The target is a DUF1428 domain-containing protein from Alphaproteobacteria.

Target sequence: MAFIDITVIPVRTADKAAYLEHSTLTTALFKAHGAVSVTETWGADVPEGKLTDFRRAVALQEGETVAVGWITWPDRATRDAGWEALMQDERMADVAPPFDGKRMIYGGFDLLSEV

Starting nanobody, numbered sequentially rather than by an antibody scheme: EVQLVESGGGLVQAGESLRLSCAASGSKIKVLLWGWYRQPPGKQREGVAAILNNGKIKYAESVKGRFAISKANAKNTVYLQMNSLRPEDTAVYYCKVKFLFVDYWGQGTQVTVSS

The two are predicted to dock like this:
């Protein structure tokens, strides 16, 4: 059963190109360690909610938007092994994210359904 | 959240030794890199030594053979043994811990080497 990691990241709109460059590098590393695919999206219609919203979830600041991405893994075991291998890969140690990682949120999800 | 506390700085004469330590506190931590950086007076912060999660160690050329980095995983503590100190080693020394997308820095400890 496929397993999905999802990220929600506040990124300065001025840094969109740097974010894409960073995403390209990290995608290659995830795929090298068993990910099937990586999808990145850039906030286009991210409305404010009454109770909560994507903006509040990451403490979004002026001049920023929300980037949402996900990593598709073939199964949970491959995903767990992939993350362990990434922690050993020195190419990850050289990655300099163009965003405030402390406000990034993430989680792992079982695929519930797909048409 | 991770907090880093450096200690062991001080005033020494050229040719003497100091041992810096950096204790990490917070959640249980899997790090990509433990590092020491320094900022000499009036200069930019520069890398000194690092241990990657795969055990590989790197040194700045200016400290090779004089400085040794090590860590005690059970104590979440990294050390910098500084031998044969020179006046040009005078700087504020900072501990750094890198996760996949987040860097944490200590407050710094002053090292002053008089001639």
């Amino acid at each position: 059963m496929a397993f999905i990691d999802i990220t929600v990241i506040p990124v300065r709109t001025a840094d969109k190109a740097a974010y894409l460059e960073h995403s390209t590098l990290t995608t290659a590393l995830f795929k090298a360690h068993g990910a099937v695919s990586v999808t990145e999206t850039w906030g286009a219609d991210v409305p404010e909610g009454k109770l909560t919203d994507f903006r509040r979830a990451v403490a979004l600041q002026e001049g920023e938007t929300v980037a949402v991405g996900w990593i598709t893994w073939p199964d949970r075991a491959t995903r767990d092994a992939g993350w362990e291998a990434l922690m050993q890969d020195e190419r990850m140690a050289d990655v300099a994210p163009p965003f405030d990682g402390k406000r990034m949120i993430y989680g792992g999800f079982d695929l519930l359904s797909e048409v | 959240e991770v907090q880093l506390v450096e200690s062991g700085g001080g005033l020494v004469q050229a040719g003497e030794s100091l041992r810096l330590s950096c204790a990490a506190s917070g959640s249980k931590i899997k790090v990509l890199l433990w590092g020491w950086y320094r900022q000499p007076p009036g200069k930019q912060r520069e890398g000194v030594a690092a241990i990657l999660n795969n055990g590989k160690i790197k040194y700045a050329e200016s400290v090779k053979g004089r400085f040794a980095i090590s860590k005690a995983n059970a104590k979440n503590t990294v050390y910098l043994q500084m031998n044969s100190l020179r006046p040009e080693d005078t700087a504020v020394y900072y501990c750094k811990v890198k996760f996949l997308f987040v860097d944490y820095w200590g407050q710094g400890t002053q090292v002053t080497v008089s001639s």

All structures and binding effects described here are computed estimates, and only experiments could confirm them.

Round 1 tests N53Y in the binder's CDR2. Asn53 lies against the target's helical Met87 and hydrogen-bonds to its backbone. The variant is a better predicted binder and becomes the parent sequence. Tyr53 hydrogen-bonds to the target's Glu84 and rests on Glu84, Met87 and Gln88. Its ring probably covers more of the helix than asparagine can, while still offering a polar tip.

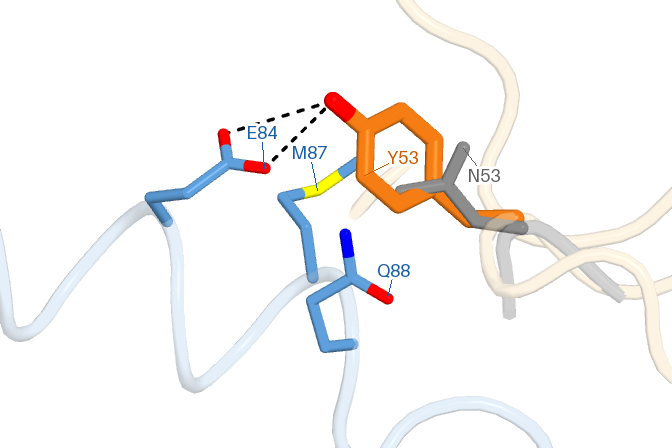
N53Y beside the target's Glu84, Met87 and Gln88, with the old side chain gray, the new one orange and target residues blue. Throughout, dashed lines are the polar contacts of just the one model drawn; only those that persist from model to model count as bonds in the text.

Round 2 combines K30Y/Y104W. Lys30 in CDR1 forms a salt bridge with the target's Glu84, and Tyr104 in CDR3 leans on the target's Lys102. The pair ranks far worse and is dropped. Tyr30 only grazes Met87, while Trp104 keeps the Lys102 contact. Neither new ring finds an additional partner, but the cost cannot be divided between them.

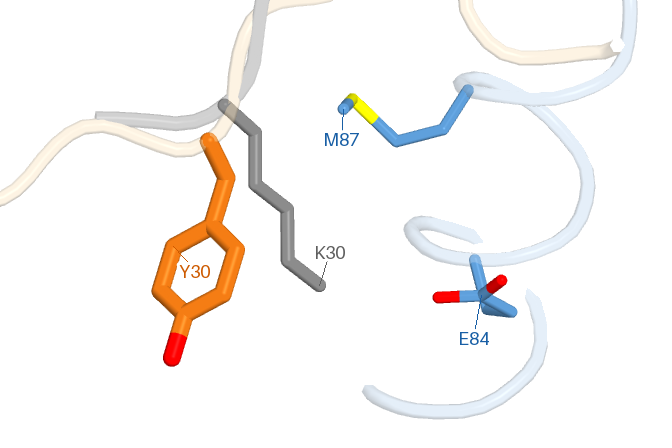
K30Y with the target's Glu84 and Met87.

Round 3 makes Y53L/K56R in CDR2, where Tyr53 hydrogen-bonds to the target's Glu84 and Lys56 pairs with its Glu90. This is computed to be unfavorable, so the parent sequence stays. Arg56 preserves the salt bridge, and the binder's Lys58 gains one with Asp94. Leu53 still touches Met87 and Gln88 but loses Glu84, a plausible cost of having no polar group.

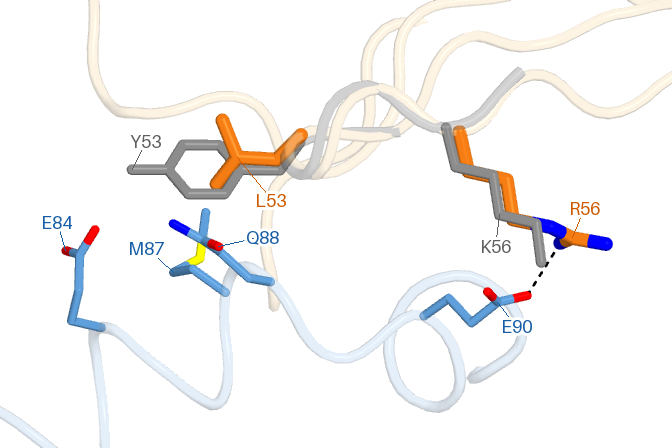
Y53L/K56R with the target's Glu84, Met87, Gln88 and Glu90.

In round 4 the substitution is L32I. Leu32 of CDR1 sits on a nonpolar patch formed by the target's Met87, Met92 and Ala93. The change is expected to reduce affinity and is not kept. Ile32 touches the same residues, and the binder's Phe101 even gains contacts, so the contacts do not explain the result. A side chain branched close to the backbone may simply fit less comfortably.

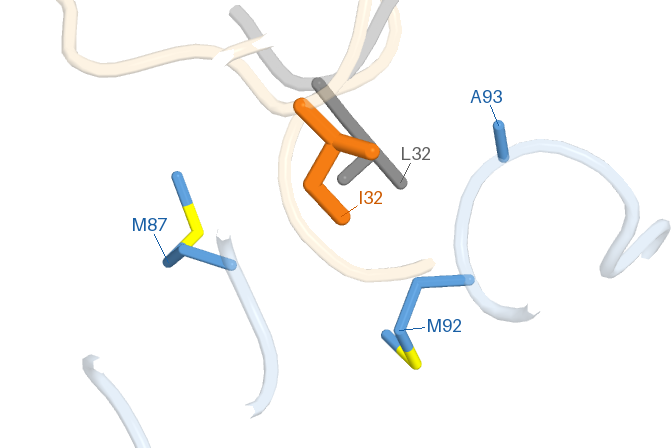
L32I with the target's Met87, Met92 and Ala93.

Round 5 applies K30S/Y53R to two binder residues that both engage the target's Glu84, Lys30 by charge and Tyr53 by a hydrogen bond. The result is a poorer predicted binder, and it is set aside. Ser30 hardly reaches Met87, while Arg53 takes over the Glu84 salt bridge and still lies on Met87 and Gln88. That charge pair may not make up for the lost ring, though serine could also contribute.

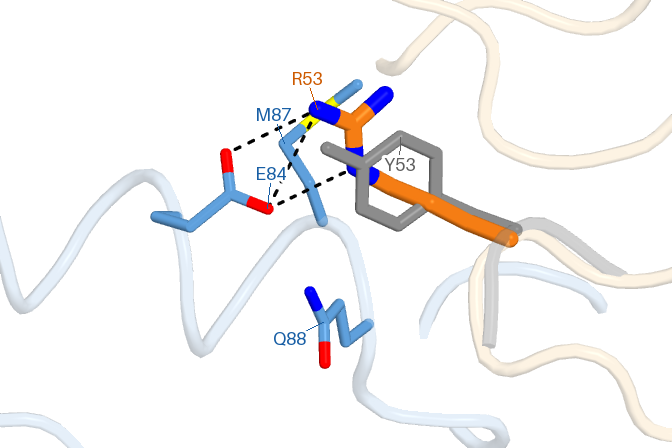
Y53R with the target's Glu84, Met87 and Gln88.

Round 6 tries L32F/L100D. Leu32 covers the target's Met87, Met92 and Ala93, and Leu100 in CDR3 touches its Trp83 and Met87. The variant ranks far worse, leaving the parent sequence unchanged. No reliable binding pose emerges, so new contacts cannot be read. Burying a carboxylate among nonpolar side chains is usually costly, and the larger phenylalanine might also crowd the patch.

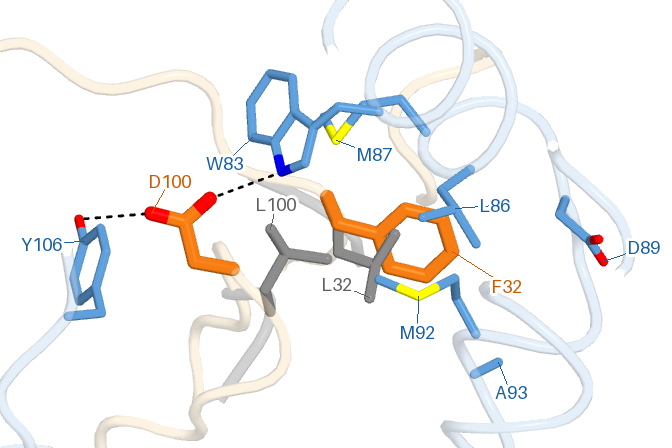
L32F/L100D with the target's Trp83, Leu86, Met87, Asp89, Met92, Ala93 and Tyr106.

Round 7 introduces L52R in CDR2, where Leu52 rests against the target's Glu90 and Ala93. The substitution is computed to be unfavorable and is discarded. Arg52 forms a salt bridge with Asp94 but gives up both of leucine's contacts. An exposed charge pair here seems to be worth less than the close packing it replaces.

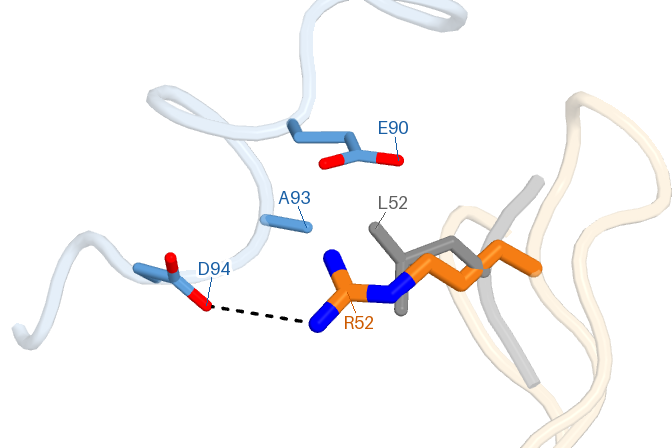
L52R with the target's Glu90, Ala93 and Asp94.

Round 8 pairs Y53K/F101N. Tyr53 spans the target's Glu84, Met87 and Gln88, and Phe101 in CDR3 contacts the target's Met104. A far poorer predicted binder results, and neither substitution is retained. The model cannot place this nanobody with confidence. Removing both aromatic rings probably takes away too much packing surface, although their separate effects are unknown.

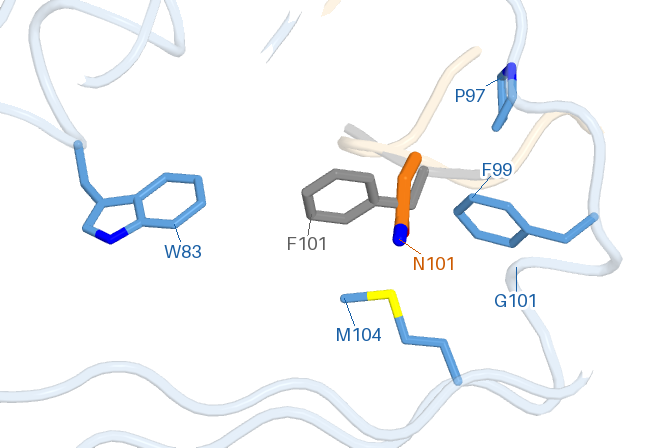
F101N with the target's Trp83, Pro97, Phe99, Gly101 and Met104.

Round 9 brings together L32I/Y53K, altering the leucine on the target's Met87, Met92 and Ala93 and the tyrosine bonded to its Glu84. The combination ranks worse, and the parent sequence holds. Ile32 loses Ala93, and Lys53 touches Met87 and Gln88 without pairing with Glu84 despite their opposite charges. Since L32I is unfavorable alone, the lysine's share is uncertain.

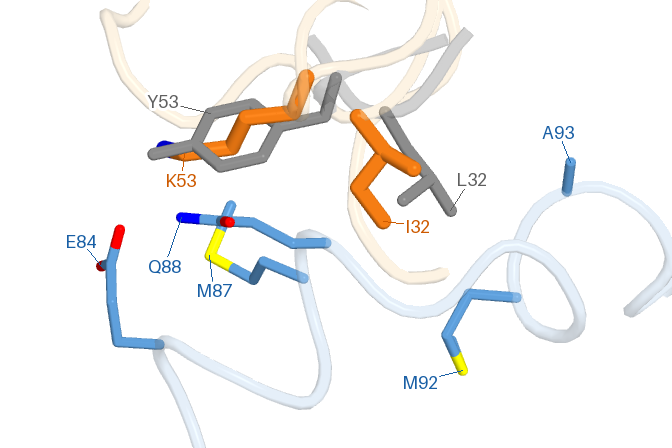
L32I/Y53K with the target's Glu84, Met87, Gln88, Met92 and Ala93.

Round 10 changes CDR3 with L100M/V102P. Leu100 contacts the target's Trp83 and Met87, while Val102 lies on the target's Gly101 and Lys102. These substitutions are expected to enhance affinity, and both enter the parent sequence. Met100 keeps leucine's partners and adds Leu86 and Met92, suggesting that a longer, flexible chain fills the hydrophobic site more fully. Pro102 retains valine's contacts and may shape the loop, as the backbone of the binder's Asp103 now hydrogen-bonds to Lys102. Either substitution could be responsible.

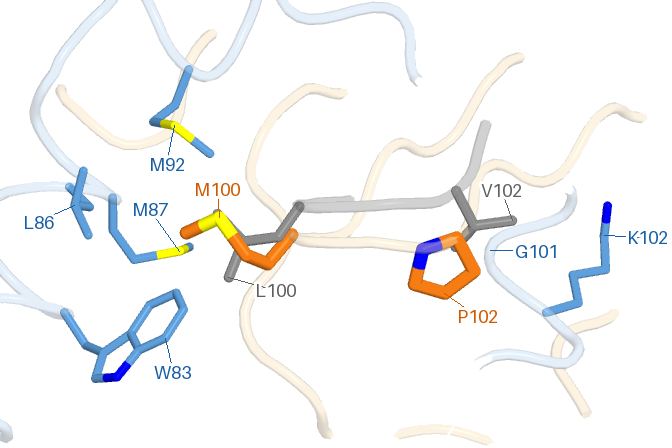
L100M/V102P with the target's Trp83, Leu86, Met87, Met92, Gly101 and Lys102.

Round 11 tests K58E/Y104W. Lys58 in CDR2 is only loosely in touch with the target's Glu90 and Asp94, and Tyr104 rests on the target's Lys102. The pair is computed to be strongly unfavorable and goes no further. There is no dependable pose to inspect. Glu58 would probably be repelled by the nearby carboxylates, but Y104W also appears in the large drop of round 2 and may share the blame.

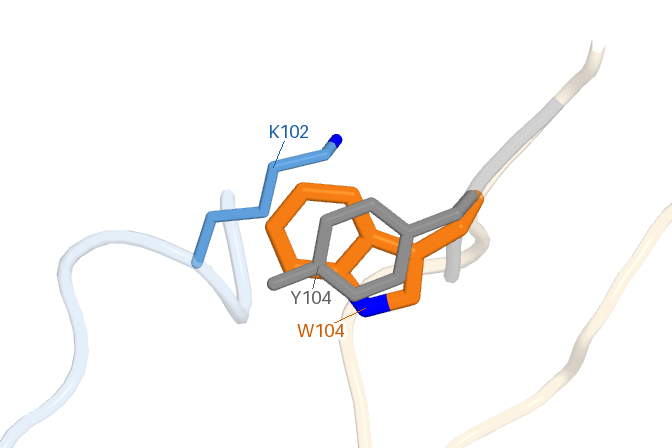
Y104W laid onto the earlier design's pose, with the target's Lys102.

Round 12 makes Y53K/P102V. Tyr53 engages the target's Glu84, Met87 and Gln88, and Pro102 touches the target's Gly101 and Lys102. This variant ranks far worse and is abandoned. Lys53 holds on to Met87 alone. Val102 keeps proline's contacts, but the backbone hydrogen bond from the binder's Asp103 disappears. Thinner coverage of the helix and a shifted CDR3 could both matter.

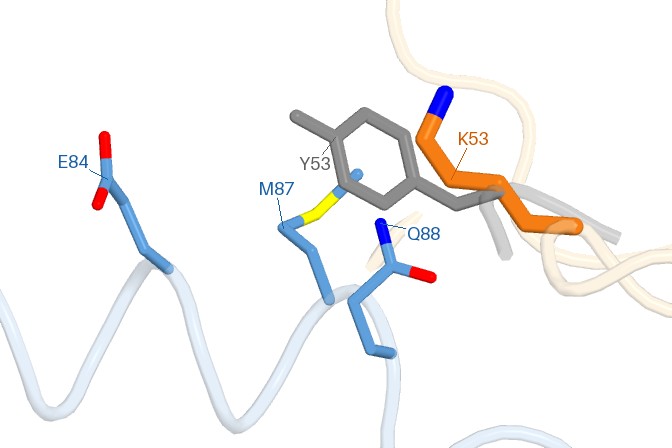
Y53K with the target's Glu84, Met87 and Gln88.

Round 13 applies L32I/N54G. In the current parent sequence, Leu32 touches the target's Met87, while Asn54 in CDR2 hydrogen-bonds to its Glu90 and the backbone of its Gln88. Predicted binding is poorer, so the pair is left behind. Ile32 reaches Met87, Met92 and Ala93, Gly54 makes no lasting contact, and the binder's Met100 loses Leu86. The missing hydrogen bonds may hurt, but L32I alone could account for a decline.

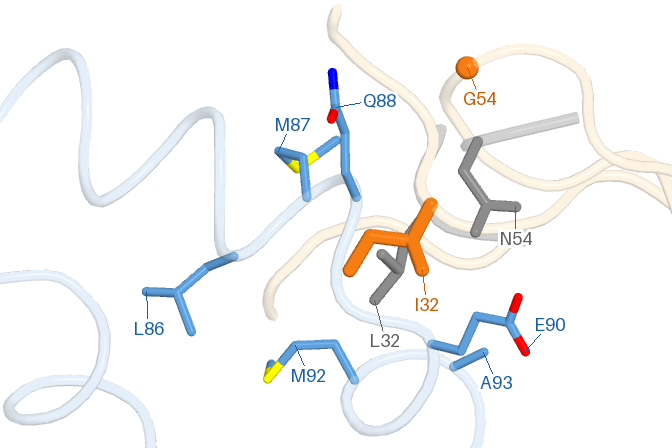
L32I/N54G with the target's Leu86, Met87, Gln88, Glu90, Met92 and Ala93.

Round 14 introduces L33K/K58R. Leu33 in CDR1 just brushes the target's Ala93, and Lys58 scarcely engages its Glu90 and Asp94. The variant ranks better and takes over as the parent sequence. Lys33 hydrogen-bonds to the Ala93 backbone and forms a salt bridge with Asp94, while Arg58 bridges to both Glu90 and Asp94. Unlike L52R, these substitutions gain charge pairs at positions with little packing to lose, which probably explains their joint benefit.

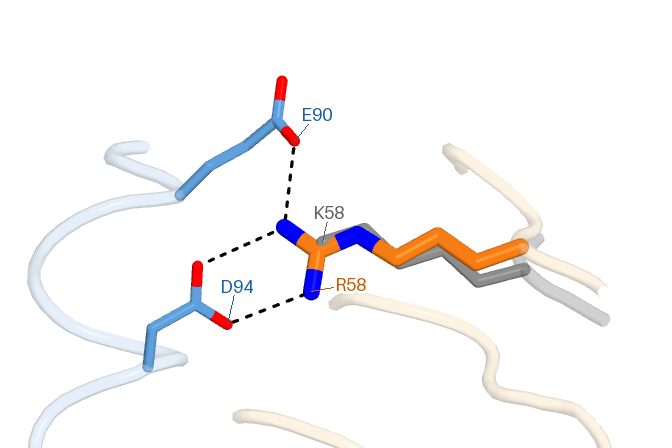
K58R with the target's Glu90 and Asp94.

Round 15 combines K30D/P102G. Lys30 is salt-bridged to the target's Glu84, and Pro102 lies against the target's Gly101 and Lys102. The change is computed to be favorable, and both substitutions join the parent sequence. Asp30 hydrogen-bonds to Trp83 and touches Met87, so the Glu84 salt bridge appears dispensable. Gly102 has little contact of its own, but the binder's Phe99 gains the target's Met104 and the binder's Lys98 gains Val95, while Asn54 lets go of Gln88. Glycine may allow CDR3 to settle differently, though neither substitution is tested alone.

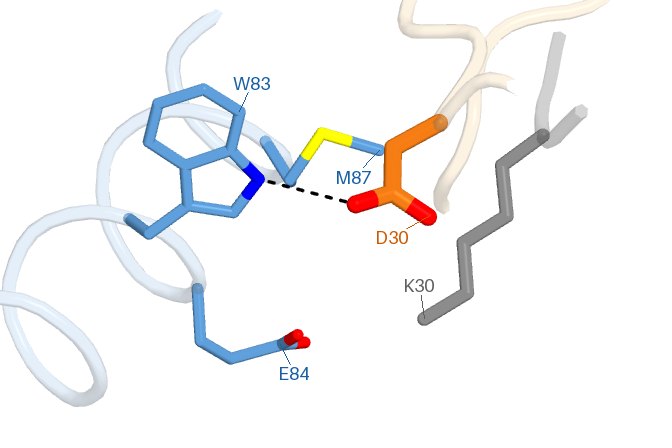
K30D with the target's Trp83, Glu84 and Met87.

Round 16 tries L32F/F99M. Leu32 sits on the target's Met87, Met92 and Ala93, and the binder's Phe99 in CDR3 lies on the target's Met104 and Tyr106. The pair is expected to reduce affinity greatly and is not adopted. Phe32 additionally reaches Leu86, but the binder's Met100 loses Met87 and Lys33 no longer packs against Ala93, which hints at crowding. Met99 has no stable partner, so the loss of aromatic packing may also count.

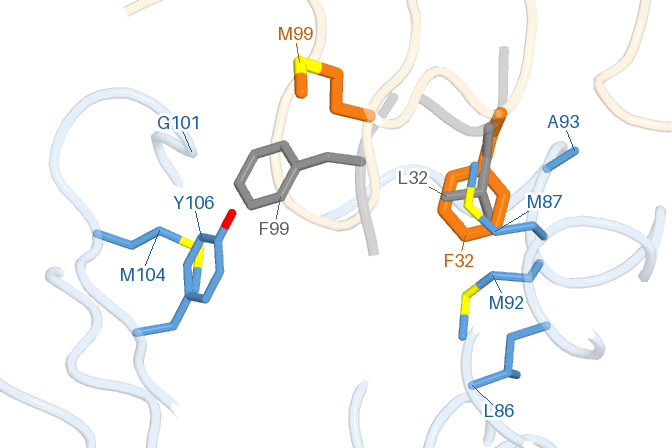
L32F/F99M with the target's Leu86, Met87, Met92, Ala93, Gly101, Met104 and Tyr106.

The best design overall comes from round 15 and carries K30D/L33K/N53Y/K58R/L100M/V102G relative to the start. It is a far better predicted binder than the starting nanobody, and its interface is modelled with confidence.

Final sequence: EVQLVESGGGLVQAGESLRLSCAASGSKIDVLKWGWYRQPPGKQREGVAAILYNGKIRYAESVKGRFAISKANAKNTVYLQMNSLRPEDTAVYYCKVKFMFGDYWGQGTQVTVSS

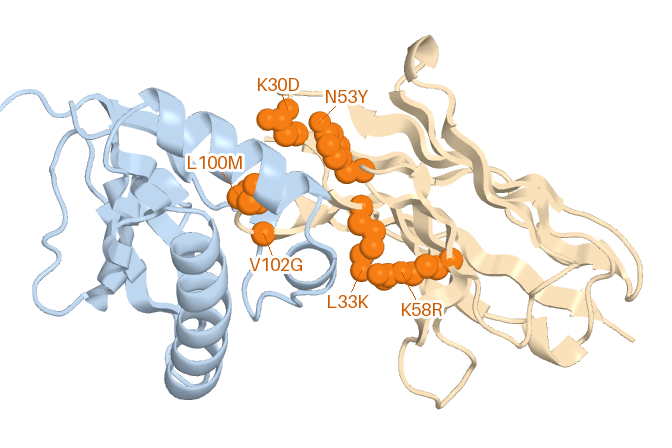
The whole final complex, with the target pale blue, the binder pale orange and side chains that differ from the start as orange spheres.

Against this target, the predictions favor a hydrophobic center bordered by matched polar groups. The binder's Met100 reaches the target's Phe30, Trp83, Leu86, Met87 and Met92, with Leu32 alongside on Met87, Met92 and Ala93. The binder's aromatic Phe99 and Phe101 cover the target's Met104 and Tyr106, and Phe101 extends to Trp83 and the strand residues Asp5, Thr7 and Ile71. Around this center, the favored binder residues are a tyrosine at 53 for the target's Glu84, Met87 and Gln88, and a leucine at 52 against Glu90. Positive side chains at 33, 56 and 58 complement the target's acidic Glu90 and Asp94. Aspartate at binder position 30, bonded to Trp83, and glycine at 102 are favored as a pair.

The clearest things to avoid in the binder are isoleucine at 32 and arginine at 52, each predicted to be unfavorable alone. Evidence from paired substitutions also argues against phenylalanine at 32, a negative charge at 58 or 100, tryptophan at 104, and removing the rings at 53, 99 or 101. Overall, the predictions favor adding charge pairs where a side chain has little contact, while preserving the packing around the target's Trp83 and Met87.